# Side-chain swaps in a nanobody against a Campylobacterales protein

The target is a dinitrogenase iron-molybdenum cofactor biosynthesis domain-containing protein from Campylobacterales.

Target sequence: MIVFPVKTNKENASVSPLFGKAKYFAFYDGETVKIEANPYNKGSMIIDWFLSKGVDKIVIKEMGIKPFNKLKNTNIKVLYAGDDKVTTNEVIENFENNTLKLISEEELLIIVKNHKGAKAH

Starting nanobody, numbered sequentially rather than by an antibody scheme: QVQLQESGGGLVQPGGSLRLSCIASGRNNFFISSGWFRQVPGKERTFVSGIRGARGSTYYVNSVKGRFTISRDRAKNTVYLQMNSLKPEDTAVYYCAAKSVYTTEAYWGQGTQVTVSS

Predicted complex (target, then binder):
Amino acid sequence: MIVFPVKTNKENASVSPLFGKAKYFAFYDGETVKIEANPYNKGSMIIDWFLSKGVDKIVIKEMGIKPFNKLKNTNIKVLYAGDDKVTTNEVIENFENNTLKLISEEELLIIVKNHKGAKAH
Amino acid sequence: QVQLQESGGGLVQPGGSLRLSCIASGRNNFFISSGWFRQVPGKERTFVSGIRGARGSTYYVNSVKGRFTISRDRAKNTVYLQMNSLKPEDTAVYYCAAKSVYTTEAYWGQGTQVTVSS
């Protein structure tokens, strides 16, 4: 199961550049996308929520320090959504084609540090 | 709203060929899987062929393997069934089906008649 933040609850919603403050998350199990409202305001609680749903991969543009610290204690892999505006259909297509970049812990830390001008989520 | 429309059916002699097309129209035509089913009057609708995923893995019921070929043009939102070496047993209404990632149930076309007769 993969998850990624989205701006709306509509079909083919754009990927949110925000993670902790994202309004919605799209969950893809290989058959169906389900979009759920973000019920949390803390990044660590979001990661626990993902674990409870059986998520093993996250697709992101950016991430704050709190979810990053929680991820280090899990086997969840992080994939990069890309620099450009990207939609849900494009994420699913790129995931199915194995063209999403796997982000190392070091690369993710760079992304997190560049996020430090906003609240961690 | 998504609509599937089949075409390419007709009357053909045994050993002949037909090519079925299924065009998807409407908002958000992203489908993870597509396929063909057929139905003889008074019997259940049965699986014929399917295509799934971005790589386009193909599946066939044993009775059509080597005779039928499924293909897909994602740019045109179209799925094809090339039917060669047709037999009278292939006479049926052929239905296109497609599964969107945004729904739990498949979409169905209205069907196209294929008749294989001397």

However plausible they look, all structures and binding effects here are computed, not measured.

## CDR3 and CDR1 around target V33 and N89

Q: Does V to M at position 101 compromise binding?

A: Yes, predicted binding is badly compromised. In the starting design, the first parent, V101 of the CDR3 loop rests against target strand residue V33, and their backbones share a hydrogen bond. With methionine, no reliable binding arrangement emerges, perhaps because the longer side chain does not fit.

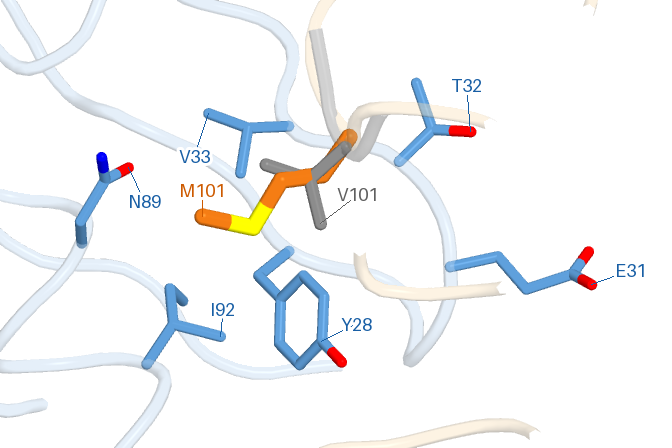
V to M at position 101, with the old side chain gray, the new one orange, and target residues including V33 and I92 blue. The close-ups each come from a single predicted structure, whose polar contacts are dashed; the text goes by what most predictions agree on, which may be fewer bonds.

Q: Is V to E at position 101 an upgrade or a downgrade?

A: A large predicted downgrade, with no dependable placement on the target. Glutamate probably suffers from bringing a charge to the spot where valine meets nonpolar target V33.

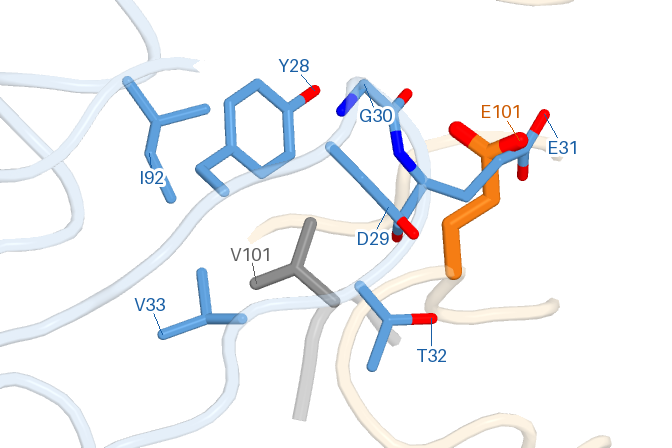
V to E at position 101, laid onto the parent's pose, with target Y28, E31, V33 and I92.

Q: Can I order F to L at position 30 with Y to D at position 102 without losing binding?

A: No, binding is expected to drop sharply. Binder F30 lies against target N89 and I92. Binder Y102 touches target E11, V33, T88 and N89, and hydrogen bonds to N89 and the N12 backbone. The variant has no convincing pose. Losing the aromatic rings may explain this, but neither swap can be blamed alone.

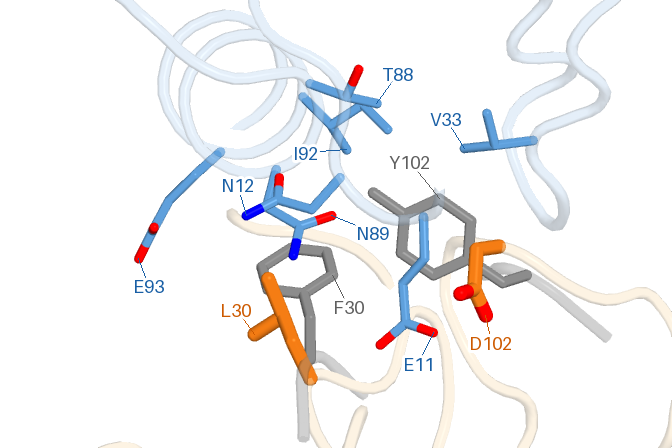
F to L at position 30 and Y to D at position 102, with target E11, V33, N89 and I92.

Q: Suppose V to T is introduced at position 101. What happens to binding?

A: It is predicted to weaken greatly, and the pose becomes uncertain. Threonine has nearly valine's shape, with a hydroxyl replacing a methyl, which suggests that even modest polarity is unwelcome beside target V33.

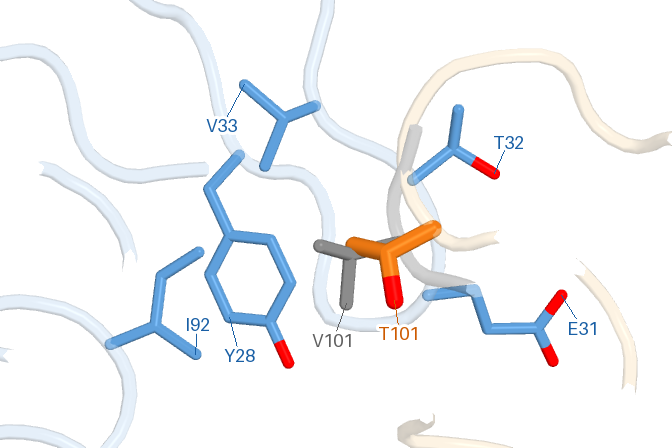
V to T at position 101, with target Y28, V33 and I92.

Q: Does Y to W at position 102 compromise binding?

A: No, it strengthens predicted binding, and this variant becomes the parent. Tryptophan keeps the hydrogen bond to target N89 and the packing against E11, V33 and T88. It gives up the hydrogen bond to target N12 and the packing on N89, but now lies against N12 and I35, so the larger ring seems to fill this patch better. In CDR2, binder R52 gains a salt bridge to target E96, binder A54 meets target E93, and binder R55 gains a backbone hydrogen bond with target N97.

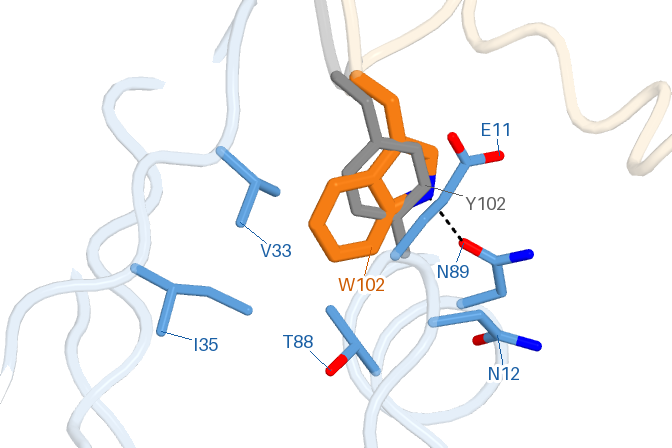
Y to W at position 102, with target E11, N12, V33, I35, T88 and N89.

## The loops around target E31 and E96

Q: Is I to L at position 32, together with K to R at position 99, an upgrade or a downgrade?

A: A predicted downgrade. Arginine keeps lysine's hydrogen bonds to target T32 and the E31 backbone, while binder residue 32 shifts from target E96 to Y28. The CDR2 contacts gained in the previous step disappear, although binder N28 now meets target E11 and binder A54 meets target E96. That rearrangement may be the cost, and either swap could cause it.

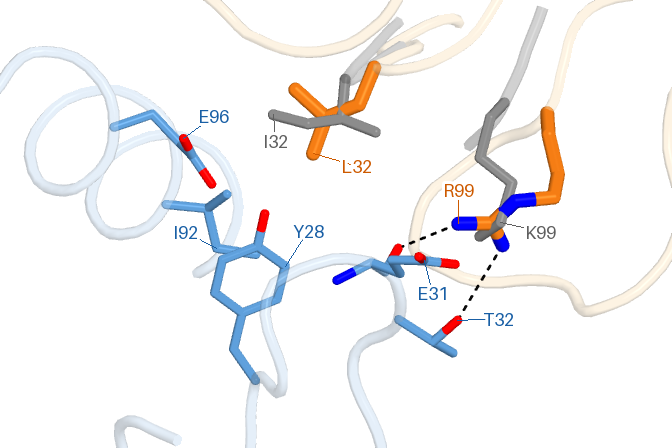
I to L at position 32 and K to R at position 99, with target Y28, E31, T32 and E96.

Q: Can I order R to E at position 52 without worrying about binding?

A: No, predicted binding falls steeply. Binder R52 forms salt bridges with target E31 and E96 and a hydrogen bond to the G30 backbone. The glutamate variant finds no trustworthy pose, probably because those acidic neighbors repel it.

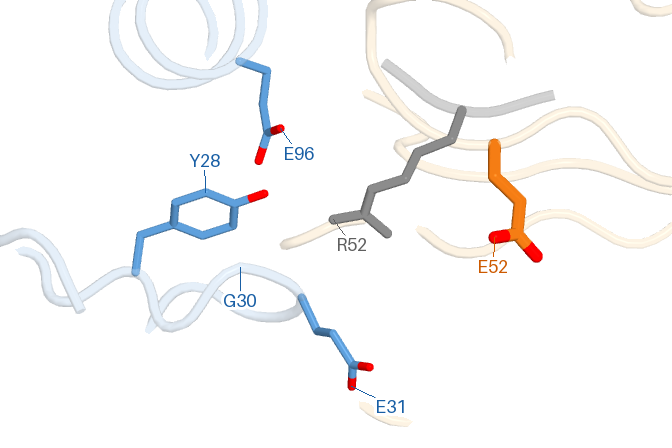
R to E at position 52, with target Y28, G30, E31 and E96.

Q: Suppose G to L is introduced at position 53. What happens?

A: Binding is predicted to improve, and the swap joins the parent. Neither residue makes lasting contact with the target. Nearby, binder R55 trades its contacts with target N97 for a salt bridge to E96. Replacing flexible glycine may restrain CDR2, but the contacts alone do not establish a cause.

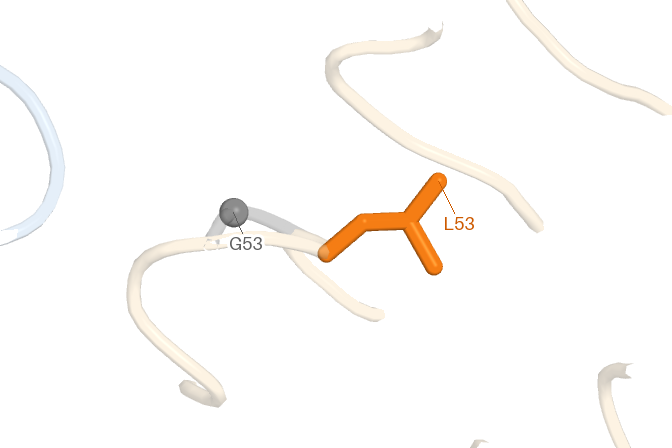
G to L at position 53, with no target residue close enough to draw.

Q: Does R to I at position 52, combined with K to W at position 99, compromise binding?

A: Yes, severely, according to the prediction. In this parent, R52 hydrogen bonds to target Y28 and the G30 backbone and pairs with E96, while binder K99 bonds to target T32 and the E31 backbone. The variant cannot be placed with confidence. Hydrophobic replacements probably suit these polar partners poorly, though their separate effects are unknown.

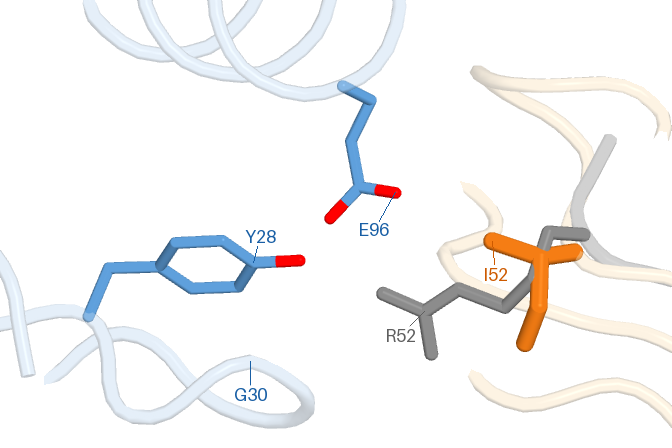
R to I at position 52, laid onto the parent's pose, with target Y28, G30 and E96.

## The target strand at V33 and the neighboring helix

Q: Is R to S at position 55, with V to P at position 101, an upgrade or a downgrade?

A: A predicted upgrade, and both swaps enter the parent. Serine only grazes target E96, losing arginine's salt bridge and hydrogen bond there. Proline preserves valine's packing against target V33 and I92 and the backbone hydrogen bond with V33, presumably through its carbonyl, since it has no amide hydrogen. Binder I32 moves from target E96 to Y28 and E31. Proline may stiffen CDR3 usefully, but this step cannot credit either swap alone.

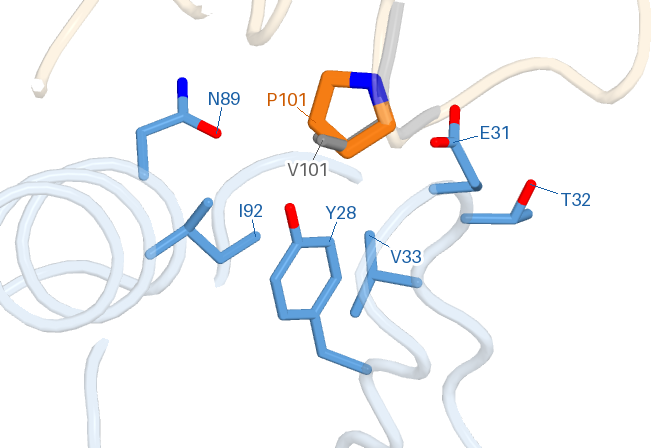
V to P at position 101, with target Y28, V33 and I92.

Q: Can I order F to L at position 30 with P to S at position 101 and keep binding?

A: No, a large drop is expected. Leucine still touches target N89 and I92 but no longer reaches E93. Serine keeps the backbone bond with target V33 yet loses the packing against V33 and I92, and binder I32 leaves target Y28. Thinner packing at both swapped positions may contribute.

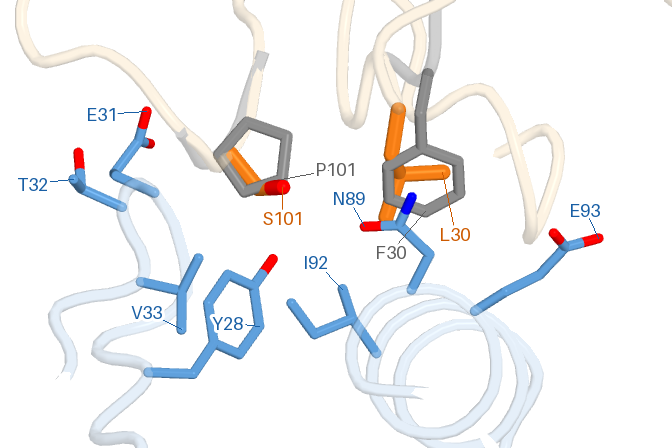
F to L at position 30 and P to S at position 101, with target V33, N89, I92 and E93.

Q: What happens if P to T is introduced alone at position 101?

A: Predicted binding weakens. The backbone bond with target V33 again survives while packing against V33 and I92 vanishes, and binder I32 trades target E31 for E96. As with the earlier threonine swap, this points to a need for a compact, nonpolar side chain.

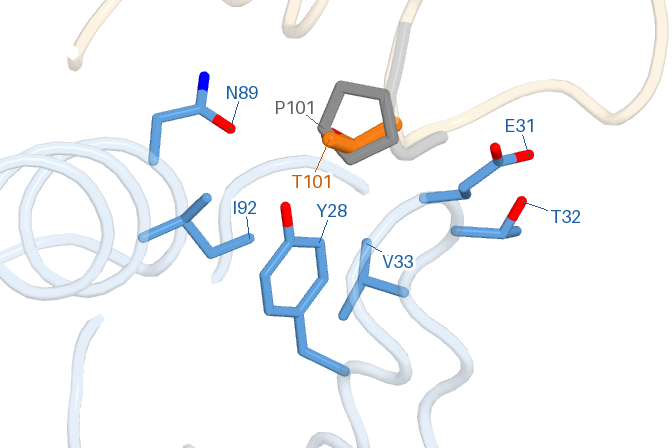
P to T at position 101, with target E31, V33 and I92.

Q: Does F to Y at position 30 compromise binding?

A: No, predicted binding is about the same, and the parent keeps F30. Tyrosine retains the packing against target N89, I92 and E93 and adds hydrogen bonds to the E93 side chain and backbone, while binder P101 loses its packing against target V33. The new bonds may do little more than replace bonds to water.

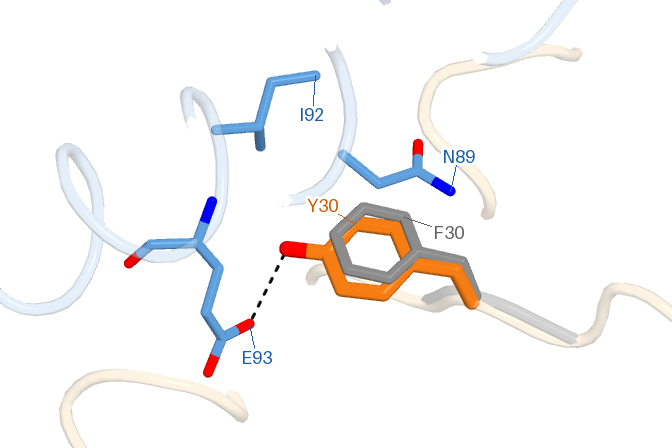
F to Y at position 30, with target N89, I92 and E93.

## CDR3 beside target E11 and T32

Q: Is T to P at position 103 an upgrade or a downgrade?

A: A downgrade in predicted binding. Threonine only brushes target T32, and proline makes no persistent contact. Binder P101 stops packing against target V33, although binder R52 gains a hydrogen bond to target Y28. A second proline may bend CDR3 unfavorably.

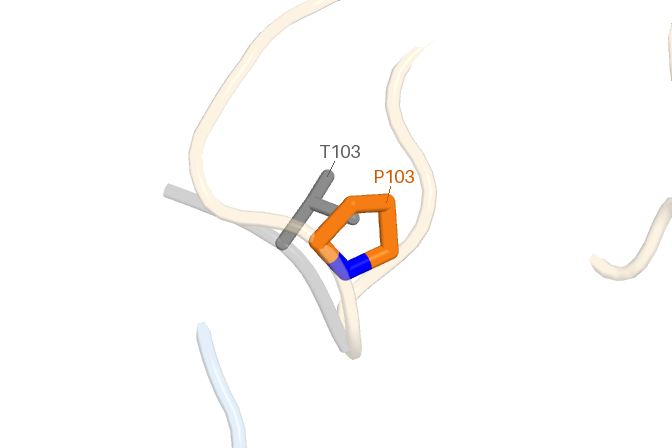
T to P at position 103, with no target residue near enough to show.

Q: Can I order T to Y at position 103 without losing binding?

A: Yes, binding is expected to hold steady, and the parent keeps T103. In place of a faint touch on target T32, tyrosine hydrogen bonds to target E11, and binder P101 gains contact with target Y28. These additions bring no clear benefit.

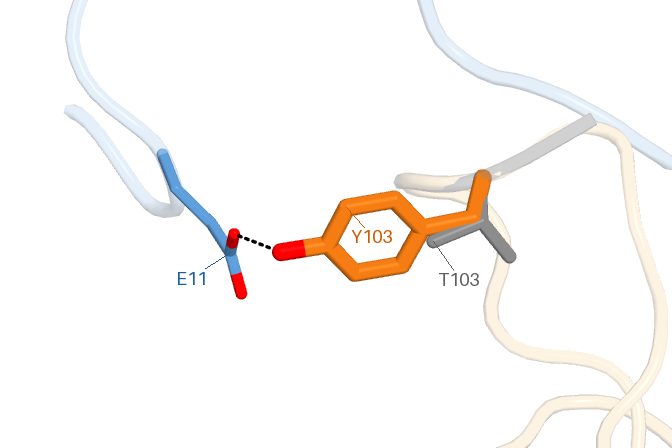
T to Y at position 103, with target E11.

Q: Suppose W to K is introduced at position 102. What happens to binding?

A: It is predicted to weaken greatly. Lysine stays against target E11 and forms a salt bridge with it, but loses the packing against N12, V33, I35 and T88 and the hydrogen bond to N89. A charge pair apparently cannot replace the broad ring.

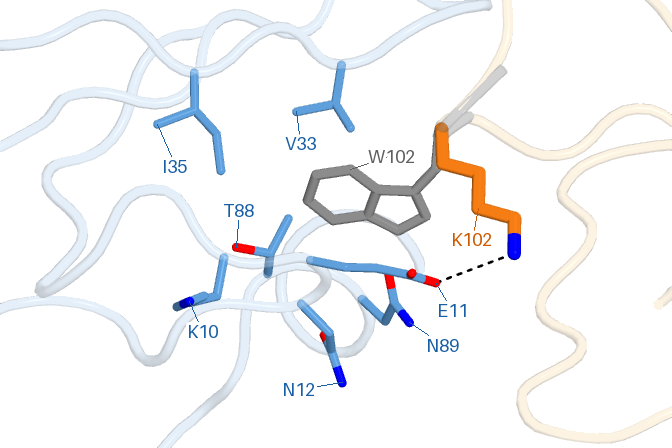
W to K at position 102, with target E11, N12, V33, I35, T88 and N89.

Q: Does K to L at position 99 compromise binding?

A: Yes, predicted binding declines. Leucine's side chain cannot make lysine's hydrogen bonds to target T32 and the E31 backbone, and it finds no stable contact instead. Binder I32 also loses target Y28, and binder R52 loses its salt bridge to target E31, suggesting that lysine helps align this region.

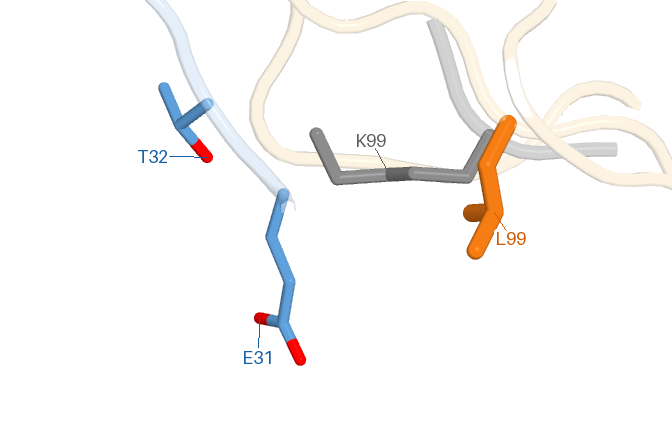
K to L at position 99, with target E31 and T32.

## The whole interface

The best design carries G to L at position 53, R to S at position 55, V to P at position 101 and Y to W at position 102. Its predicted binding is far better than the starting design's, and its interface is modelled with confidence.

Final sequence: QVQLQESGGGLVQPGGSLRLSCIASGRNNFFISSGWFRQVPGKERTFVSGIRLASGSTYYVNSVKGRFTISRDRAKNTVYLQMNSLKPEDTAVYYCAAKSPWTTEAYWGQGTQVTVSS

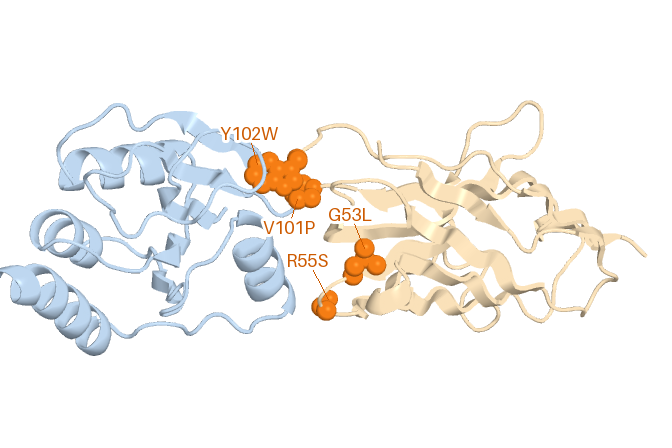
The final complex, with the target pale blue, the binder pale orange, and side chains that differ from the start as orange spheres.

The predictions favor a binder anchored by CDR3: a compact, nonpolar residue at position 101 against target V33 and I92, and a large aromatic, preferably tryptophan, at position 102. An aromatic at binder position 30, either F or Y, suits the target helix from N89 to E93.

Around that core, they favor a positive charge at binder position 52, between target E31 and E96, and a hydrogen bond donor such as lysine at binder position 99. Binder framework residue R74 also pairs with target E93, though no swap tests it, and leucine at binder position 53 seems to help indirectly.

The predictions argue against long or polar side chains at binder position 101, charged ones at 102, an acid at 52, a hydrophobic replacement at 99 and proline at 103.